# Substitutions in a minibinder against a bacterial MmcQ-like protein

Target, a bacterial MmcQ-like protein: MITLDKVRKLALALPEAKEEPHFEKISFRVSKKIFATVDQENKKIVLKFDQNDQDFFSAASKGSVYPIENKWGQQGWTCVEMKSTDLALFKDMLVVSYCGVAPKRLVEVVRQNSQYLKKNKFNL

Starting binder: GPTPEEIARQARRVRTQARYVARYVERFLQDRGTETGFQYGRVAARGLAELIENLRELIRMIRAAL

This is the structural model for those sequences.
């Protein structure tokens, strides 16, 4: 199970990421743009992807990752079930969402730092 | 029948899926024998299954446009 504490730890490790309230939820932002929200009550995370990334993560997840209903889902907003989504898949999804909204200079920082991970060496 | 733009969009979808699958296979092999490696392998296997279906759809679309 992915917990809020795990989401915080992972999201705030990304360069210049900040945690802010978002209505009744928690948001994580870079340069004021949301790359993740957490609804602790309903145990759901929302991430943003382009359509091709959204399609892949949805297909790879056994139903625990899916577009939000309506135009928000069509724009790339994607629900991740905290109870049933593999942590390894979530870690990668979080980085992809962040890199989709972050300035290019910060995307490059993330790419260089991935060389320190014994387990996640080949991003991009 | 499928339009040129629909075919191009399907081809881009296939390309993205193939790139992800290759990445997850590499991570699976690198971390083989660990829980994280096992999760990467499951992701790769599910991604391959979906890629096969999307390749079949692309073949159908191209054939329909000939």
């Amino acid at each position: 199970m992915i917990t809020l504490d795990k989401v915080r730890k992972l999201a705030l490790a990304l360069p210049e990421a900040k945690e802010e309230p978002h209505f009744e939820k928690i948001s994580f932002r870079v340069s004021k743009k949301i790359f993740a929200t957490v609804d602790q009550e309903n145990k759901k995370i929302v991430l943003k992807f382009d359509q091709n990334d959204q399609d892949f993560f949805s297909a790879a997840s056994k139903g625990s990752v899916y577009p939000i209903e309506n135009k928000w889902g069509q724009q790339g907003w994607t629900c991740v079930e905290m109870k049933s989504t593999d942590l390894a898949l979530f870690k990668d999804m979080l980085v992809v969402s962040y890199c989709g909204v972050a300035p290019k200079r910060l995307v490059e920082v993330v790419r260089q730092n991935s060389q320190y991970l014994k387990k996640n060496k080949f991003n991009l | 029948g499928p339009t040129p733009e629909e075919i191009a969009r399907q081809a881009r979808r296939v390309r993205t899926q193939a790139r992800y699958v290759a990445r997850y296979v590499e991570r699976f092999l690198q971390d083989r024998g660990t829980e994280t490696g096992f999760q990467y392998g499951r992701v790769a296997a599910r991604g391959l299954a979906e890629l096969i279906e999307n390749l079949r759809e692309l073949i159908r679309m191209i054939r329909a446009a000939l």

All structures and binding effects described here were computed, not measured, and may be mistaken.

Trial 1. V43I raised predicted affinity and became the current lead. In the binder's second helix, Val43 had rested against target Phe56 and Leu89, whereas isoleucine met Ala88 and Leu89. Its extra carbon may have filled this nonpolar patch better. Binder Gln39 also gained a hydrogen bond to the backbone of target Leu87.

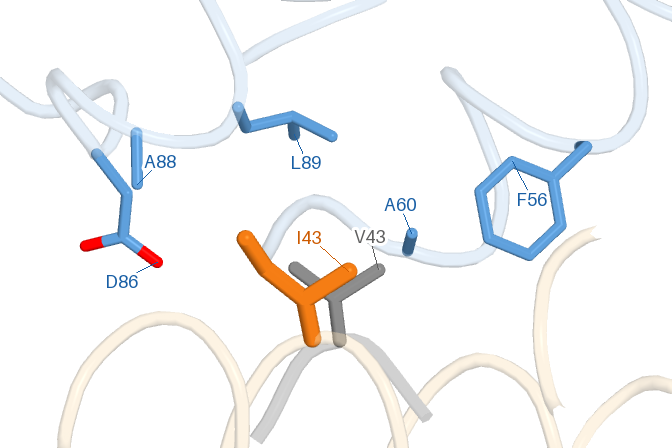
V43I, with the old side chain gray, the new one orange, and target Phe56, Ala88, Leu89 and their neighbours blue. Dashes in these pictures mark polar contacts in a single prediction; the text follows the consensus of the predictions, so the two can differ.

Trial 2. Q17M came out far behind the current lead in the prediction. Gln17, in the binder's first helix, had only grazed target Phe56. The variant could not be placed reliably on the target, and so faint an original contact did not explain the setback.

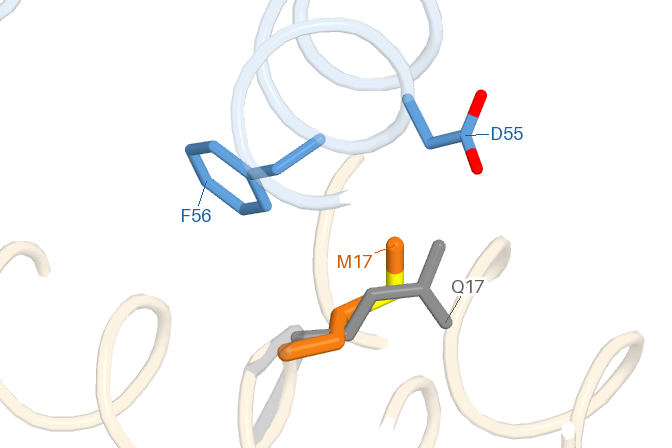
Q17M overlaid on the earlier pose, beside target Asp55 and Phe56.

Trial 3. With T16N/R27H, predicted affinity was much lower. In the first helix, binder Thr16 had leaned on target Asn52, and binder Arg27 had formed a salt bridge with target Asp92. No dependable binding arrangement emerged. Histidine, shorter and mostly uncharged, would probably sustain that bridge poorly, although either substitution could have been responsible.

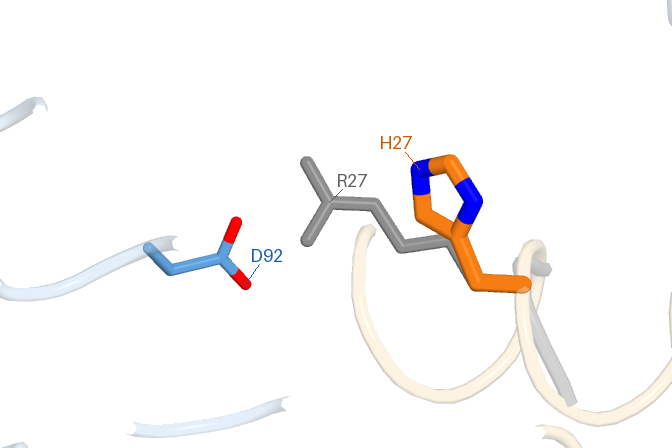
R27H overlaid on the earlier pose, beside target Asp92.

Trial 4. R23L came out far ahead in the prediction and was kept. Arg23, in the binder's first helix, had made no lasting contact, while leucine settled against target Phe122. Replacing a flexible, charged side chain with a compact hydrocarbon plausibly extended the hydrophobic interface toward the target's C-terminal tail.

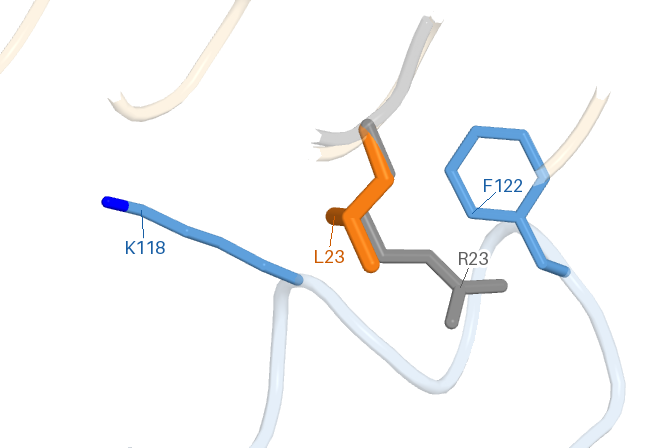
R23L with target Lys118 and Phe122.

Trial 5. T16K/I43V lowered predicted affinity sharply. Binder Lys16 still touched target Asn52 and added a salt bridge to Asp53, while binder Val43 retained target Phe56 and Leu89. These contacts did not explain the loss, although undoing the favourable substitution of trial 1 may have contributed.

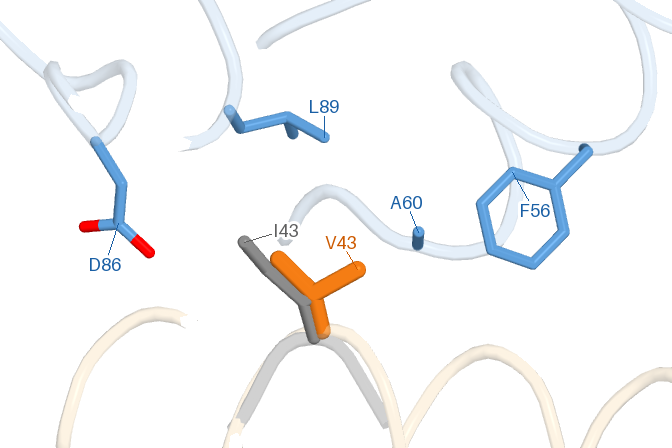
I43V with target Phe56, Ala60, Asp86 and Leu89.

Trial 6. Y20P/L23V fell far behind in the prediction. Tyr20, in the binder's first helix, had hydrogen-bonded to target Asp53 and lain against Phe56 and Phe57; proline reached only Phe56 and Tyr116. Binder Val23 met target Tyr116, Lys119 and Asn120 instead of Phe122. Losing the aromatic ring and inserting a helix-breaking residue probably hurt, but valine's share was unresolved.

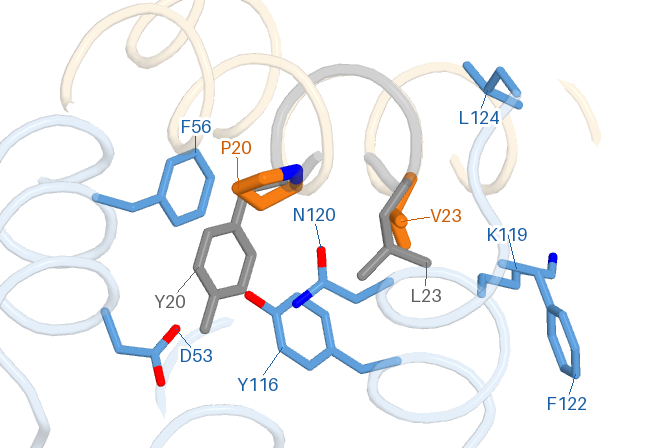
Y20P/L23V with target Asp53, Phe56, Tyr116, Lys119, Asn120 and Phe122.

Trial 7. Predicted affinity was far lower for R13E/R46M. Binder Arg13, in the first helix, had paired with target Asp55. Binder Arg46, in the second, had paired with target Asp86 and hydrogen-bonded to the Ala60 backbone. The variant's placement was uncertain, perhaps because both positive charges were gone and glutamate would repel the nearby aspartate.

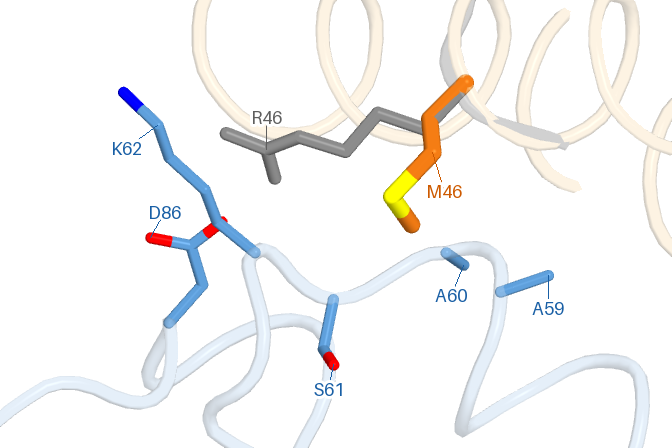
R46M overlaid on the earlier pose, near target Ala60, Ser61, Lys62 and Asp86.

Trial 8. Y24V left the design far behind in the prediction. Tyr24, in the binder's first helix, had both contacted target Phe56 and hydrogen-bonded to Asp92. No trustworthy complex was obtained with valine, which lacks the hydroxyl and probably the reach to do either job.

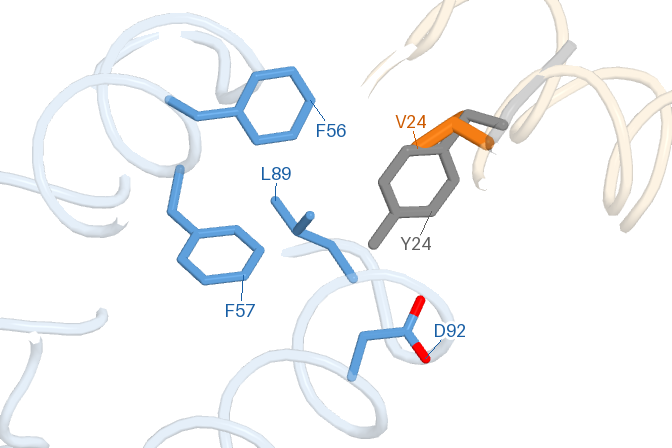
Y24V overlaid on the earlier pose, among target Phe56, Phe57, Leu89 and Asp92.

Trial 9. I43F left predicted affinity about unchanged, so isoleucine stayed. The ring kept target Leu89 and exchanged Phe56 for Asp86 and Ala88, while binder Gln39 and Tyr40 lost their hold on target Ala88. The added bulk seemed to redistribute contacts without a net benefit.

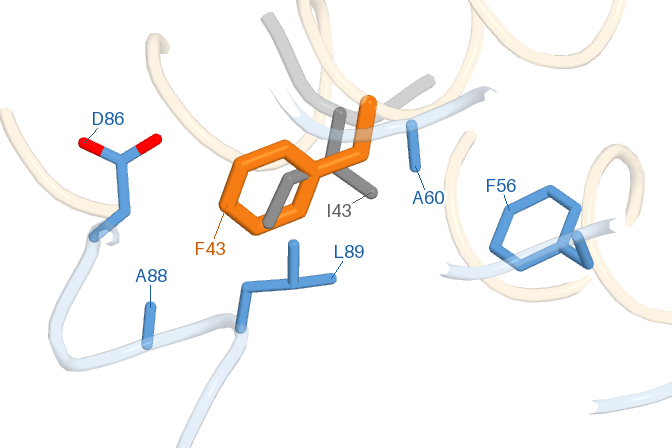
I43F with target Phe56, Asp86, Ala88 and Leu89.

Trial 10. R19D/R27I gave much lower predicted affinity. Of these two arginines in the binder's first helix, Arg19 had lacked a consistent partner, whereas Arg27 had paired with target Asp92. The variant had no well-defined position on the target. Losing that salt bridge was a likely cause, as in trial 3, though adding negative charge near an acidic surface could also have mattered.

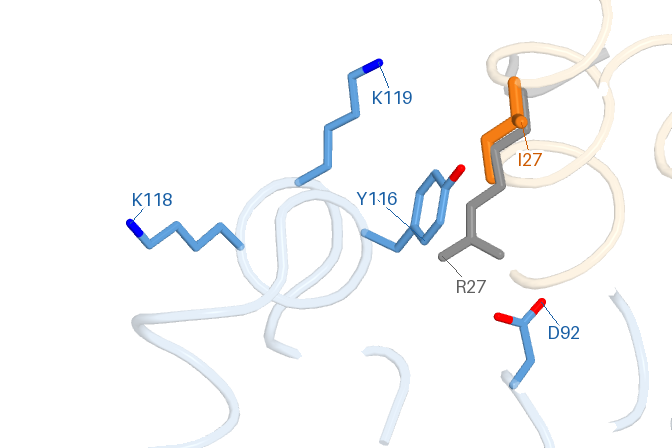
R27I with target Asp92, Tyr116, Lys118 and Lys119.

Trial 11. Q17M, now made in a binder carrying Leu23, came out ahead in the prediction and was retained. Glutamine had only brushed target Phe56, while methionine lay against Asp55, possibly fitting more closely along that helix. The contrast with trial 2 suggested that its value depended on the rest of the interface.

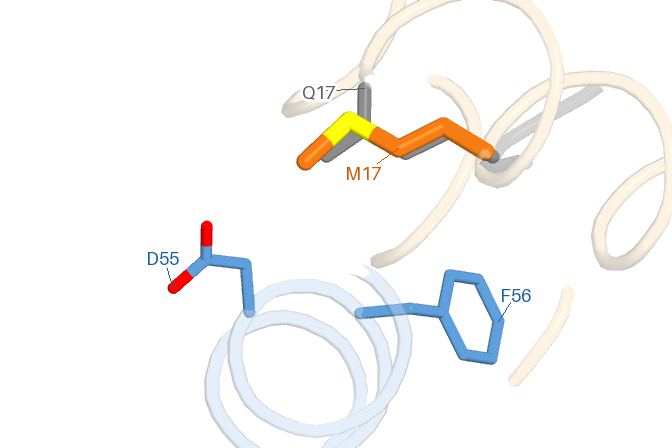
Q17M with target Asp55 and Phe56.

Trial 12. Predicted affinity was higher with R12S/V21S, and both first-helix substitutions entered the current lead. Binder Arg12 had scarcely reached target Asn52, but serine hydrogen-bonded to it through both backbone and side chain, and binder Thr16 gained a bond to it too. Binder position 21 remained at the fringe of target Phe56. The new polar network offered a plausible explanation, although neither serine was tested alone.

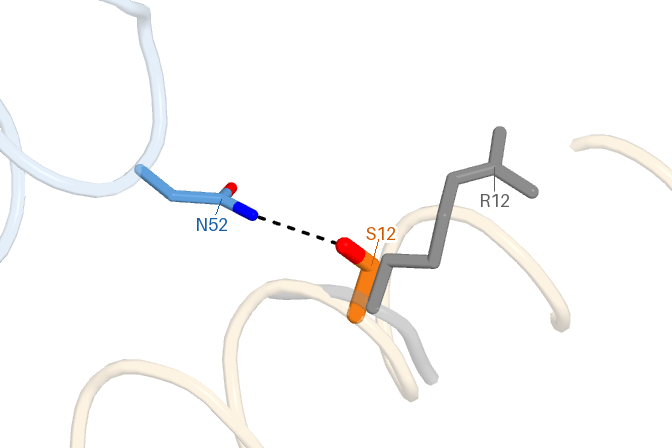
R12S with target Asn52.

Trial 13. Y24R/Y40L finished far behind in the prediction. Binder Tyr24 had engaged target Phe56 and Asp92, and Tyr40, in the binder's second helix, had covered target Ala88. The variant could not be positioned with confidence. Arginine can pair with aspartate, but the result, alongside trial 8, was consistent with a need for the ring at binder position 24. Y40L may also have contributed.

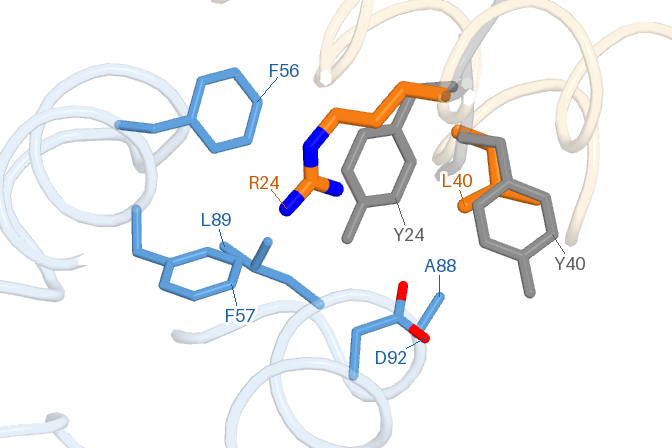
Y24R/Y40L overlaid on the earlier pose, near target Phe56, Ala88 and Asp92.

Trial 14. R27I/I43D greatly lowered predicted affinity. Binder Arg27 had bridged to target Asp92 and touched Tyr116, while binder Ile43 had sat against target Phe56 and Leu89. The new complex was too uncertain to read. Both substitutions looked mismatched: one removed a complementary charge, and the other put a carboxylate against a hydrophobic patch.

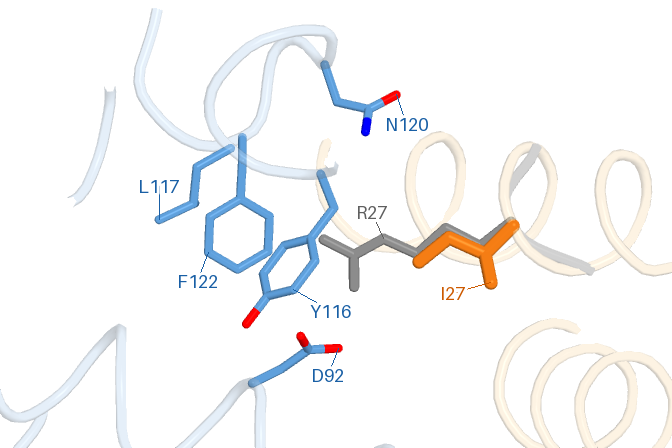
R27I overlaid on the earlier pose, near target Asp92, Tyr116 and Phe122.

Trial 15. Y20F came out behind in the prediction. The ring still met target Asp53, Phe56 and Phe57 and added Phe122, but the hydrogen bond to Asp53 disappeared with the hydroxyl. Binder Thr16 also lost its bond to target Asn52. Extra nonpolar contact apparently did not compensate for these polar interactions.

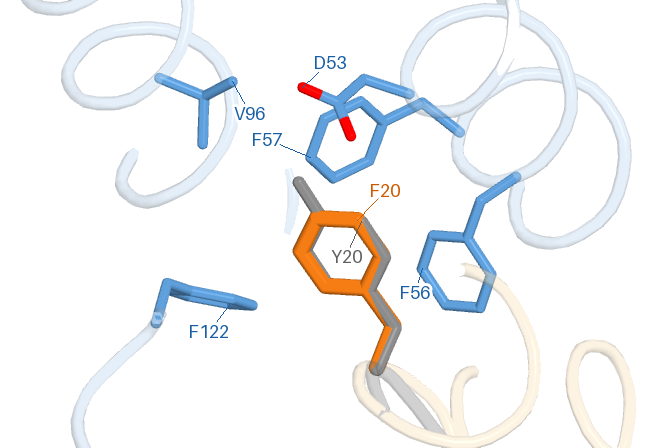
Y20F with target Asp53, Phe56, Phe57 and Phe122.

Trial 16. For Y20R, predicted affinity was much lower. Arginine replaced the hydrogen bond to target Asp53 with a salt bridge and still touched Phe56 and Phe57. Charge pairing appeared insufficient here, perhaps because a flexible chain fitted the phenylalanines less well than a broad aromatic ring.

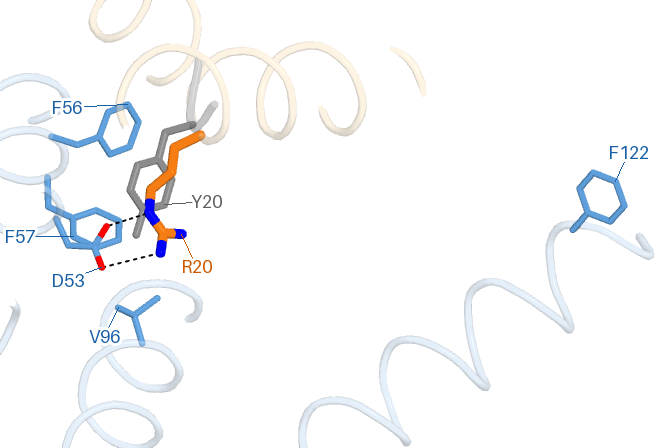
Y20R with target Asp53, Phe56 and Phe57.

Trial 17. Y20W/E50A moved ahead in the prediction and became the current lead. Like tyrosine, binder Trp20 hydrogen-bonded to target Asp53 and contacted Phe56 and Phe57, but it also reached Asp92 and Val96. In the binder's second helix, Ala50 kept little of Glu50's contact with target Ala59. Elsewhere, binder Asp31 gained a salt bridge to target Lys118. A larger ring that retained a hydrogen-bond donor could explain the gain, though the substitutions were not separated.

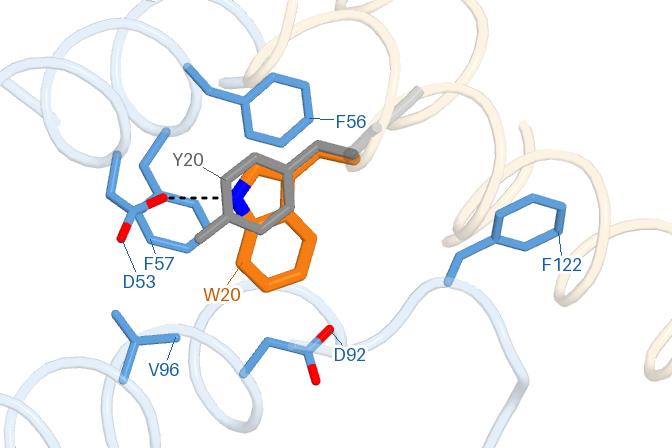
Y20W with target Asp53, Phe56, Phe57, Asp92 and Val96.

Trial 18. R42A came out roughly level in the prediction and was not adopted. Arg42, in the binder's second helix, had formed a salt bridge with target Asp86, whereas alanine found no regular partner. That bridge may have been dispensable because binder Arg46 paired with the same aspartate.

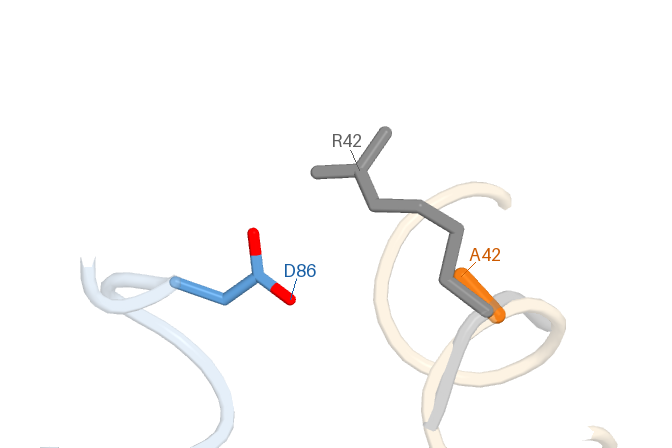
R42A with target Asp86.

The best design overall came from trial 17 and carried R12S/Q17M/Y20W/V21S/R23L/V43I/E50A. Its predicted affinity was far higher than the starting binder's, and its interface was modelled with confidence.

Final binder: GPTPEEIARQASRVRTMARWSALYVERFLQDRGTETGFQYGRIAARGLAALIENLRELIRMIRAAL

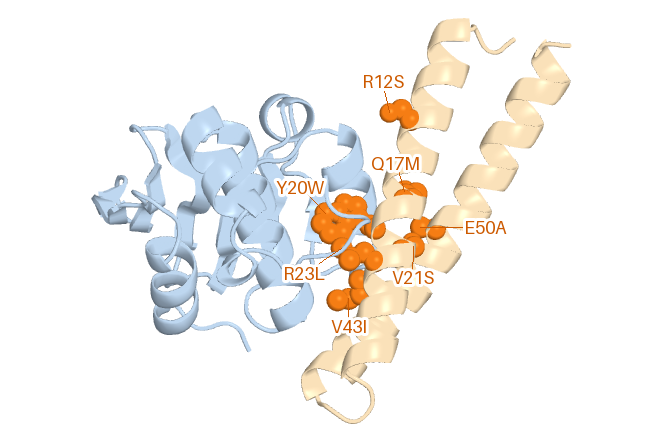
The final complex, with the target pale blue, the binder pale orange and side chains that differ from the start as orange spheres.

Against this target, the predictions favoured aromatic side chains able to donate hydrogen bonds at the centre of the binder's first helix. Binder Trp20 and Tyr24 lay against target Phe56 while bonding to target Asp53 and Asp92, respectively. Around them, the binder did best with nonpolar residues: leucine at 23 toward the target's tail, methionine at 17 once that leucine was present, and isoleucine at 43 against target Leu89, where phenylalanine did about as well.

At the edges, the favoured designs offered small hydroxyl side chains, binder Ser12 and Thr16, to target Asn52. They also kept binder Arg13, Arg27 and Arg46 opposite target Asp55, Asp92 and Asp86, although these arginines were only ever replaced in double substitutions. The predictions argued most directly against removing the ring or hydrogen-bond donor at binder position 20, or shrinking position 24 to valine. With less certainty, they also disfavoured losing those three arginines, placing proline within the first helix, or putting a negative charge at position 43.